# Mutating an antibody Fv against BamE

The target was outer membrane protein assembly factor BamE from Candidatus Pelagibacteraceae.

Target sequence: MNIFKKLTILMLIFFTTQCAYVDKEISKSQEKEKSILEQYLGKKSSSLKDRLGEPTNIIFNSPYKIYVYKKSQLIITCERRFYINPKKDIVEKFDSQNCINK

Starting Fv, numbered sequentially along each chain: VH: EVQLVESGGGLVQPGGSLRLSCAASGFTSSNQISHWVRQAPGKGLEWVGALYNSGKTVYNSNLKSRFTISRDTSKNTVYLQMNSLRAEDTAVYYCARDDYEWDEFYTEYWGQGTLVTVSS VL: DIQMTQSPSSLSASVGDRVTITCRASESVLKFLSWYQQKPGKAPKLLIYNAKFLKSGVPSRFSGSGSGTDFTLTISSLQPEDFATYYCKQYYGDHSTFGQGTKVEIK

This is the structural model for those sequences.
């Protein structure tokens, strides 16, 4: 195996290890996000306001009242949504997009 | 830089009252939860209570009748009013704040503590 | 209020030892438990939140596990700067409770 082939193999190994590292870090951040937001499941909507403050927007999309929390940084916007049963006034589910946890 | 500075500690007789202050500076978020935590000499940490961003206050059930947490948002200061003080209330009193940022939910800041001594 | 019981109350260990501290809640706190380190004359320092996530800047030799009522803090290889008192704190709901603490001393 000549020197050029050896260098190509080393470059491929480097790139694959960097991709695996990035994927692992993304998964850790998503797990943290889920773990943090789960604390609100089954709680009254006031628990969201007590800790997170007033929502950025409130959307009514049957069967839910949706509290939307947005935080912008330069090129990304973290958005968290909490889906509230309007009759029971409890948080039933959540989702989030573009939220990075350190 | 974020700073929390407690003040108002000192010597007080049993049955007396004392108001502690926690002055805050350097916070960039609008969502903060303030806590009071105390530690008797040589003992562990004891949560006293919290003031939520909404204005809701909650207390350690053993203390709630004698202690009140309040704030002055114009001075960025949180207070602990302690009444009917007892010898067992002797402790270092810390203020702490949870600062909720979009990229780190559980950022905590602590003051240096202020000593309250309840003695005849 | 939810009660938190730590064990042991104190332990002696040598540099390089694996140290394990446990915390038990009187009722389920799900995963809403944090671990703190406190050195004499200093305010507590947060190490771990939500049972297992390291606070930024905390060395990777610290780890946490557990859910519900039983939680563990582990120091995989004790360092000289780790001799301190450790506390768990539950924050399920709007009330918090500290454990009574575990003092880690040099052997």
């Amino acid at each position: 195996m000549n020197i050029f082939k050896k260098l190509t193999i080393l470059m491929l190994i480097f790139f694959t290890t960097q991709c695996a590292y990035v994927d692992k870090e993304i998964s850790k951040s998503q797990e943290k996000e889920k773990s943090i937001l789960e604390q609100y499941l089954g709680k009254k909507s006031s628990s969201l306001k007590d800790r997170l403050g007033e929502p950025t927007n409130i959307i009514f999309n049957s069967p839910y009242k949706i509290y939307v929390y947005k935080k912008s940084q330069l090129i990304i916007t973290c958005e968290r949504r909490f889906y509230i049963n309007p009759k029971k006034d409890i948080v039933e589910k959540f989702d989030s997009q573009n939220c990075i946890n350190k | 830089e974020v700073q929390l500075v407690e003040s108002g500690g000192g010597l007080v007789q049993p049955g007396g009252s004392l108001r502690l202050s926690c002055a805050a500076s350097g916070f960039t978020s609008s969502n903060q939860i303030s806590h009071w935590v105390r530690q008797a000499p040589g003992k562990g940490l004891e949560w006293v209570g919290a003031l939520y961003n909404s204005g809701k206050t909650v207390y350690n059930s053993n203390l709630k009748s004698r202690f009140t947490i309040s704030r002055d948002t114009s001075k960025n200061t949180v207070y602990l009013q302690m009444n009917s003080l007892r010898a067992e209330d002797t402790a270092v009193y810390y203020c702490a704040r949870d600062d909720y940022e979009w990229d780190e939910f559980y950022t905590e800041y602590w003051g240096q503590g202020t000593l309250v001594t309840v003695s005849s | 209020d939810i009660q938190m019981t730590q064990s042991p109350s104190s332990l002696s260990a040598s540099v390089g030892d694996r140290v394990t501290i446990t915390c038990r809640a009187s009722e389920s706190v799900l995963k809403f438990l944090s671990w703190y380190q406190q050195k004499p004359g200093k305010a507590p320092k947060l190490l771990i939140y939500n049972a297992k996530f390291l606070k930024s800047g905390v060395p990777s030799r610290f780890s946490g596990s557990g859910s519900g009522t039983d939680f563990t803090l582990t120091i995989s290889s004790l360092q000289p700067e780790d001799f301190a008192t450790y506390y768990c704190k539950q924050y399920y709901g709007d009330h918090s409770t500290f454990g009574q603490g575990t003092k880690v001393e040099i052997k």

All complexes here were modeled, so structures and binding outcomes alike are predictions rather than measurements.

## 1. Heavy E104I

Heavy E104, in CDR-H3, had no steady target contact. The takeaway for E104I was that predicted binding held steady. Isoleucine found no partner either, and neighboring heavy D103 lost its salt bridge and backbone hydrogen bond to target K102 at no evident cost.

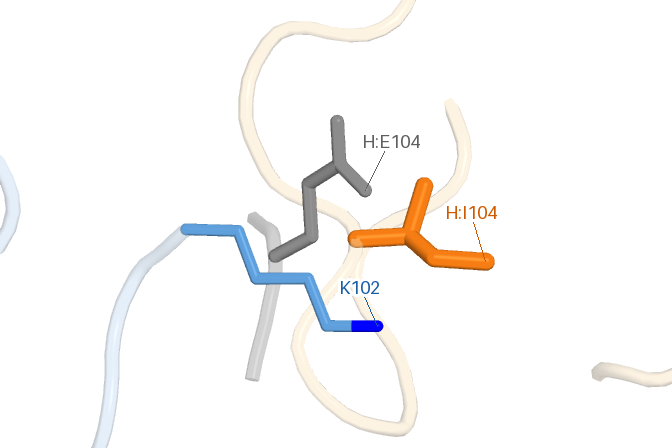
Heavy E104I near target K102, with the old side chain gray, the new one orange and target residues blue. Throughout, dashed lines are the polar contacts of just the one model drawn; the text counts only contacts that most of the models share.

## 2. Light L30R

Light L30, in CDR-L1, made no lasting contact with the target. Under L30R, predicted binding was better, and the mutation was kept. Arginine grazed target E38 and L41. Its length and positive charge may have suited the acidic E38, although no salt bridge formed.

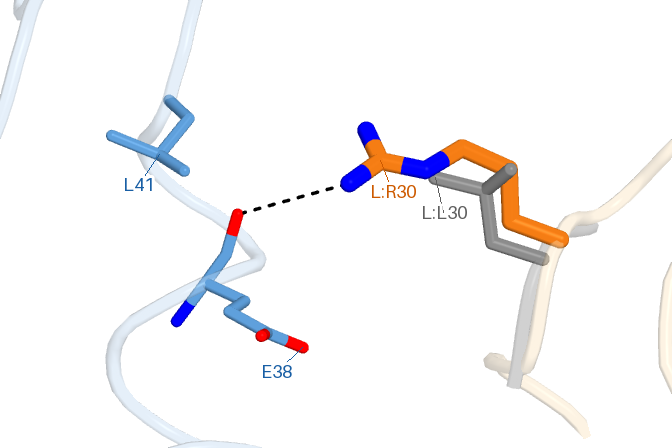
Light L30R with target E38 and L41.

## 3. Light F32N

Light F32, in CDR-L1, packed against target Q39. F32N was computed to be favorable and joined L30R in the best design so far. Asparagine only brushed target Q39 and K43, while heavy N31 gained contacts with target R51 and G53. A smaller, polar residue may have let the Fv settle differently.

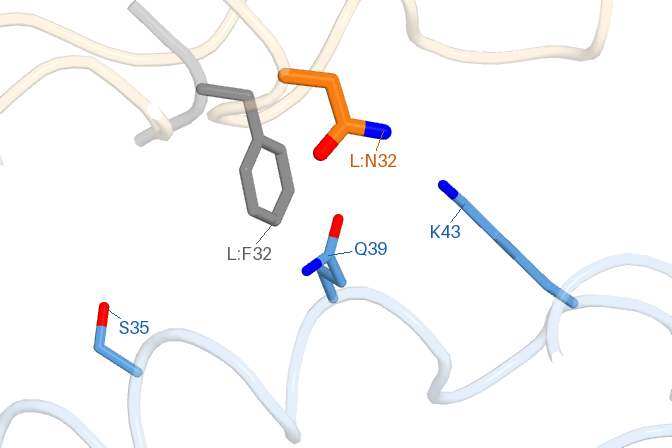
Light F32N with target S35, Q39 and K43.

## 4. Heavy D103G

Heavy D103, in CDR-H3, held target K102 through packing, a salt bridge and a backbone hydrogen bond. By prediction, the D103G variant may well have bound less tightly than the best design so far. Only the backbone bond survived. Glycine offers no side chain and may also have loosened the loop.

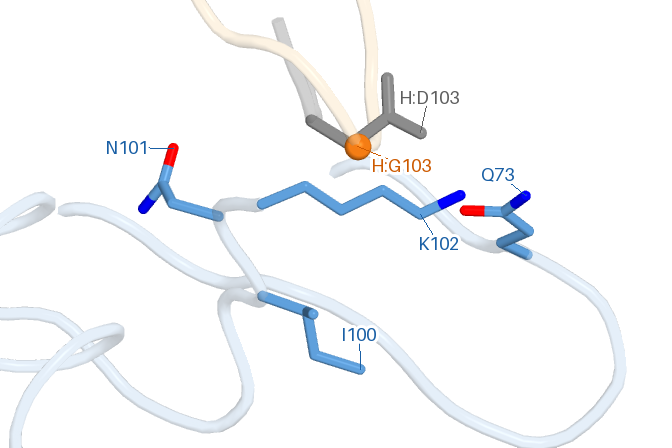
Heavy D103G with target Q73, I100, N101 and K102.

## 5. Light Y49K

Light Y49, a framework residue, hydrogen-bonded to target K32 and packed against it and I36. Computationally, Y49K bound unfavorably compared with the best design so far. Lysine kept none of these contacts, probably because it lacked the ring's flat packing surface.

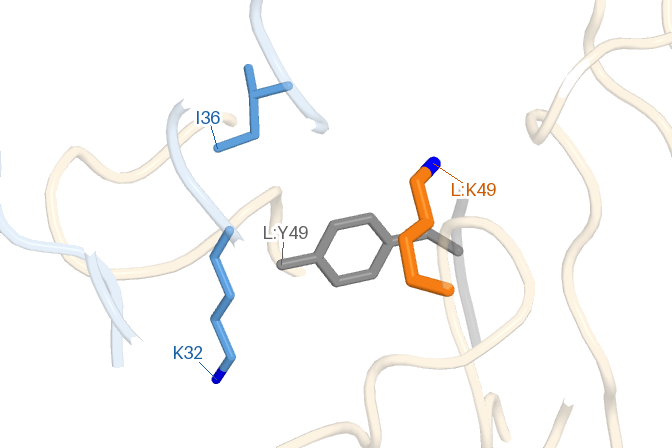
Light Y49K with target K32 and I36.

## 6. Heavy N31L

Heavy N31, in CDR-H1, hydrogen-bonded to the backbone of target R51 and lay against G53. Predicted binding held steady with N31L. Leucine made no stable contact, but hydrogen bonds gained elsewhere, including heavy S54 to target D50, may have compensated.

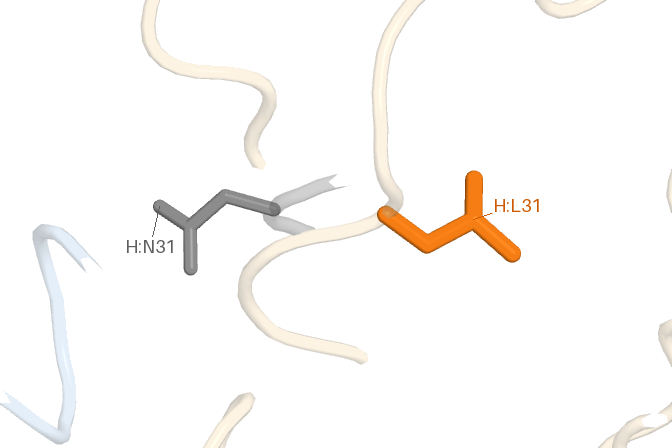
Heavy N31L, with the old binder laid onto the new pose and no target residue close enough to draw.

## 7. Light Y49Q

This variant put glutamine in place of light Y49, the ring resting on target K32 and I36. Under Y49Q, modeled binding was worse. Neutral glutamine lost the contacts just as lysine had, which pointed to the missing tyrosine, rather than added charge, as the shared problem.

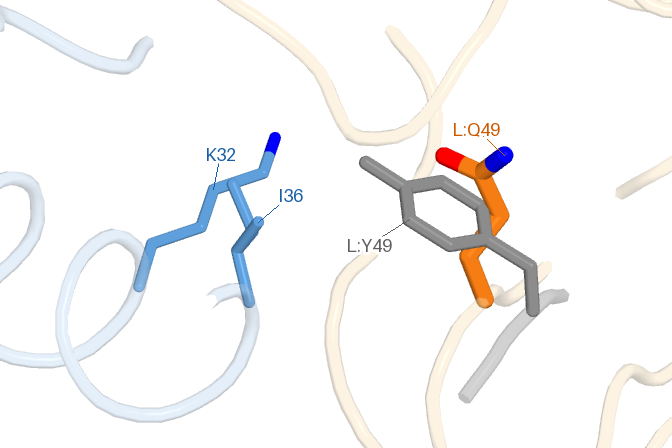
Light Y49Q with target K32 and I36.

## 8. Light S56Y

Light S56, in CDR-L2, grazed target K102. S56Y was predicted to be unfavorable. Tyrosine found no steady partner, and heavy N31 lost its contacts with target R51 and G53. The bulky ring may have shifted the pose.

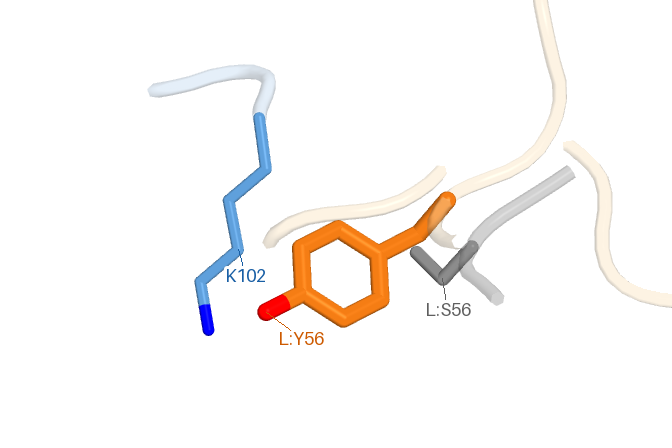
Light S56Y near target K102.

## 9. Heavy F105Y

Heavy F105, in CDR-H3, nestled among target K32, E33, I36, R80 and N101. The F105Y variant was expected to bind about as tightly as the best design so far. Tyrosine kept most of the packing and hydrogen-bonded to target E33 and N101. Those bonds may merely have repaid the cost of taking a hydroxyl out of water.

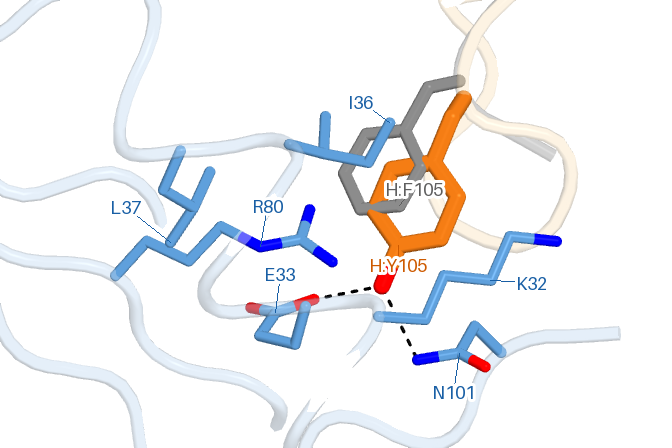
Heavy F105Y with target K32, E33, I36, L37, R80 and N101.

## 10. Heavy Y106F

Heavy Y106, in CDR-H3, leaned on target R51. Computationally, Y106F bound comparably to the best design so far. Phenylalanine made no steady contact, suggesting that the tyrosine's packing had contributed little.

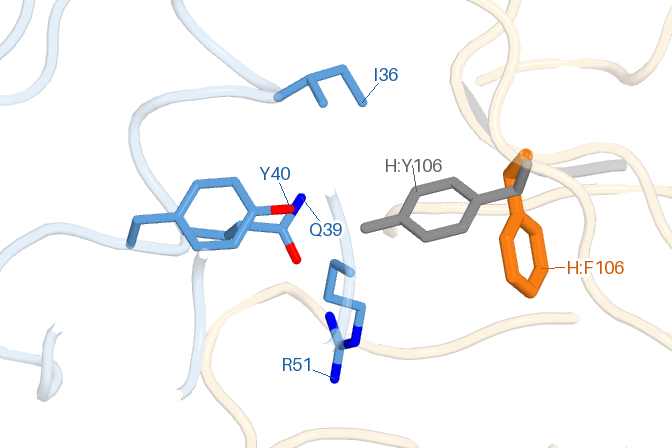
Heavy Y106F with target I36, Q39, Y40 and R51.

## 11. Heavy I33D

Heavy I33, in CDR-H1, lightly touched target D50 and R51. The takeaway for I33D was that predicted binding deteriorated sharply. Aspartate formed a salt bridge with target R51, but heavy Y52 no longer packed on target D50. Stripping water from a charge so near D50 may have cost more than the bridge returned.

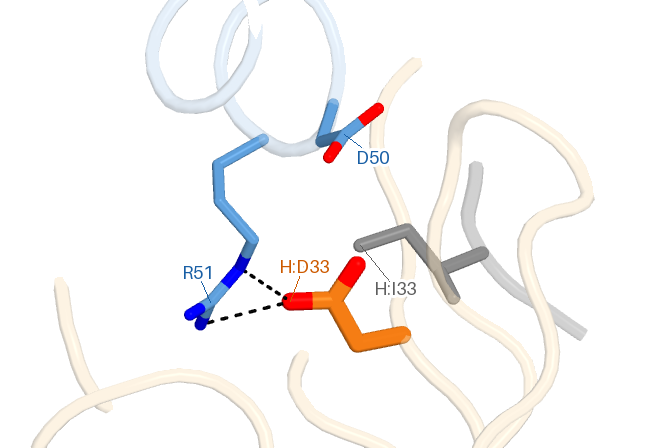
Heavy I33D with target D50 and R51.

## 12. Heavy I33K

This variant placed the opposite charge at heavy I33, on the edge of target D50 and R51. Under I33K, predicted binding was far worse. Lysine only skimmed target R51 and made no salt bridge with D50. Since both charges fared badly, the site probably favored a nonpolar residue, perhaps also to support the surrounding binder loops.

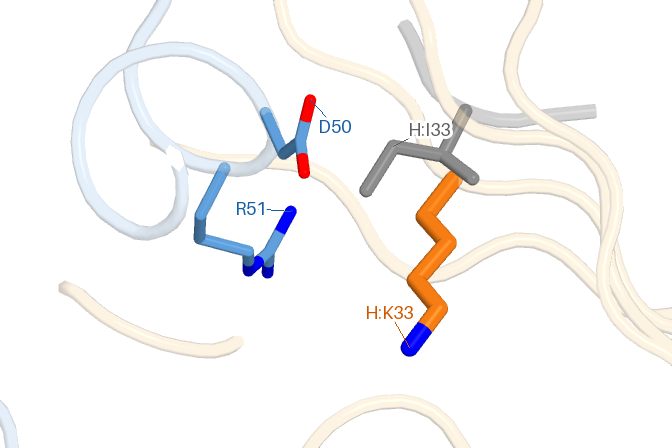
Heavy I33K with target D50 and R51.

## 13. Light S56W

Tryptophan replaced light S56, which had only a glancing contact with target K102. S56W was unfavorable in the model. Like tyrosine, it gained no contact, and heavy N31 again let go of the target. Large rings seemed to suit this position poorly, though the contacts did not show why.

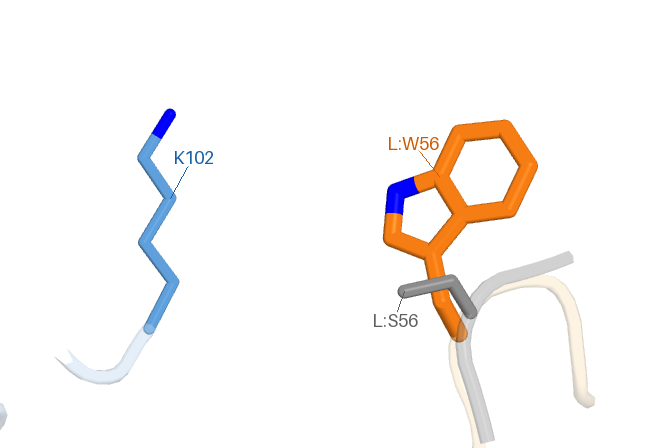
Light S56W near target K102.

## 14. Light K52N

Light K52, in CDR-L2, brushed target S35. By prediction, the K52N variant may well have bound as tightly as the best design so far. Asparagine had no steady contact, and so faint a touch had probably been worth little.

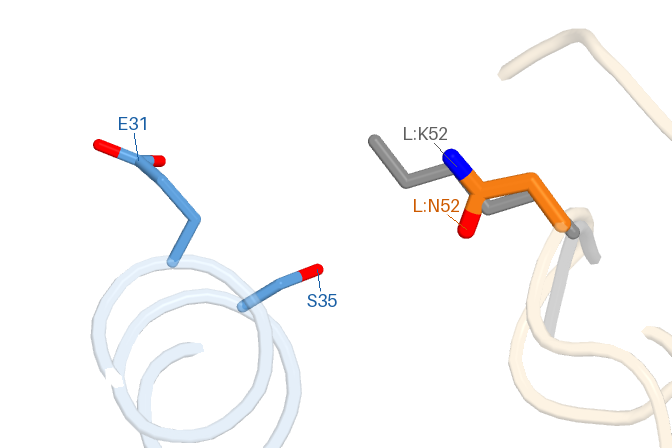
Light K52N with target E31 and S35.

## 15. Heavy F105E

Glutamate replaced heavy F105, the ring packed among target K32, E33, I36, R80 and N101. Computationally, F105E bound less well than the best design so far. It lost all that packing and merely grazed target K102. Since tyrosine had been tolerated, the ring was probably what mattered.

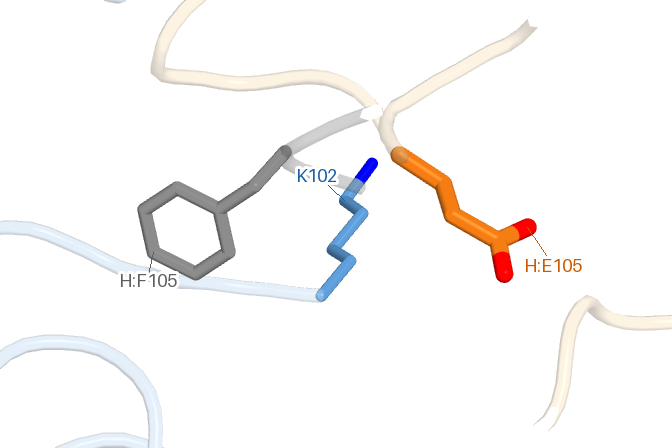
Heavy F105E near target K102, with the old binder laid onto the new pose.

## 16. Heavy N53L

Heavy N53, in CDR-H2, had no steady hold on the target. Predicted binding improved with N53L, which was carried forward. Leucine packed against target L52 and G53, and its backbone hydrogen-bonded to that of target D50, while neighboring heavy S54 engaged target K49 and D50. Covering this nonpolar patch likely helped seat the loop.

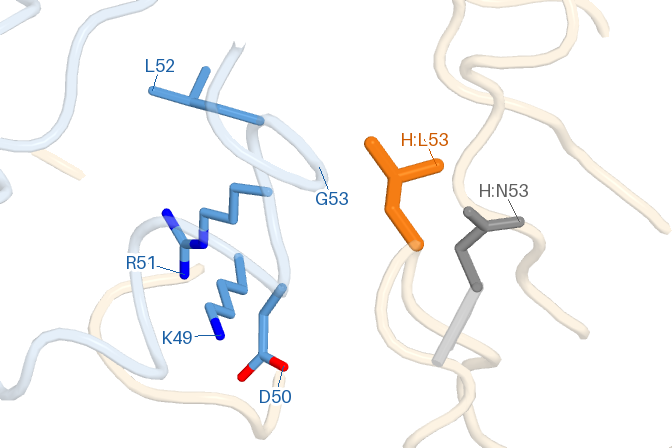
Heavy N53L with target K49, D50, R51, L52 and G53.

## 17. Heavy Y106H

In the best design so far, heavy Y106 now hydrogen-bonded to target Q39. Under Y106H, predicted binding was essentially unaffected. Histidine lost that bond and made no other contact, again suggesting that this position contributed little.

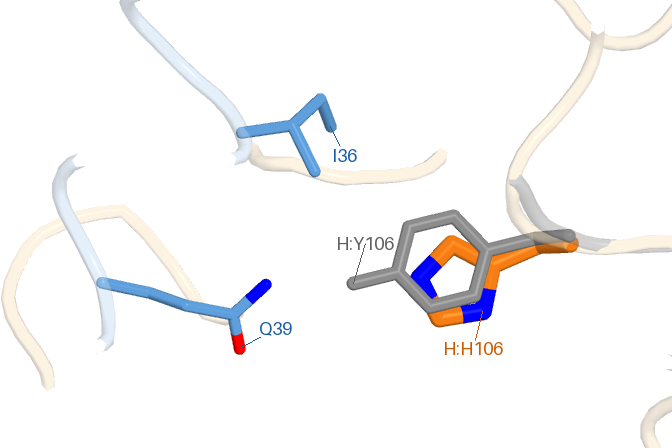
Heavy Y106H with target I36 and Q39.

## 18. Heavy D103Q

Heavy D103 still held target K102 by packing, a salt bridge and a backbone hydrogen bond. D103Q had no clear effect on computed binding. Glutamine gave up target K102 and hydrogen-bonded to target Q73 instead. The charge therefore seemed dispensable, and glycine had probably suffered from its flexibility or lack of a side chain.

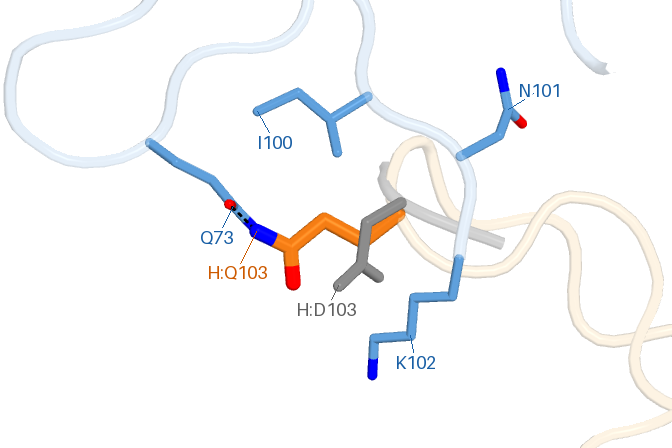
Heavy D103Q with target Q73, I100, N101 and K102.

## The best design and what BamE favored

The best design combined light L30R/F32N with heavy N53L. It was predicted to bind far better than the start, with a confidently modeled interface.

Final sequence: VH: EVQLVESGGGLVQPGGSLRLSCAASGFTSSNQISHWVRQAPGKGLEWVGALYLSGKTVYNSNLKSRFTISRDTSKNTVYLQMNSLRAEDTAVYYCARDDYEWDEFYTEYWGQGTLVTVSS VL: DIQMTQSPSSLSASVGDRVTITCRASESVRKNLSWYQQKPGKAPKLLIYNAKFLKSGVPSRFSGSGSGTDFTLTISSLQPEDFATYYCKQYYGDHSTFGQGTKVEIK

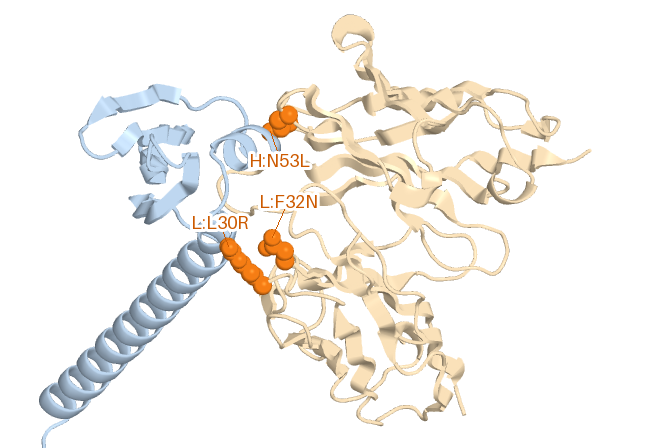
The whole final complex, with the target pale blue, the binder pale orange and side chains that differ from the start as orange spheres.

The predictions favored aromatic rings against the target helix around K32 and I36: tyrosine at light 49, and phenylalanine or tyrosine at heavy 105. Along target D50 to G53, they favored nonpolar side chains, with isoleucine at heavy 33 and leucine at heavy 53. Near target E38 to K43, they preferred arginine at light 30, which finally hydrogen-bonded to the backbone of target L41, and asparagine over phenylalanine at light 32. Heavy 103 accepted either aspartate or glutamine.

Other contacts were never tested by mutation. Heavy Y52, S54 and K56 surrounded target D50, heavy W102 packed against target K71, Q73 and C78, and light N50 and F53 lay along the helix at target S35 and I36. Heavy 31, 104 and 106 and light 52 tolerated the changes tried.

Above all, the predictions argued against a charge of either sign at heavy 33. They also disfavored losing the rings at light 49 or heavy 105, placing glycine at heavy 103, and adding a bulky aromatic at light 56.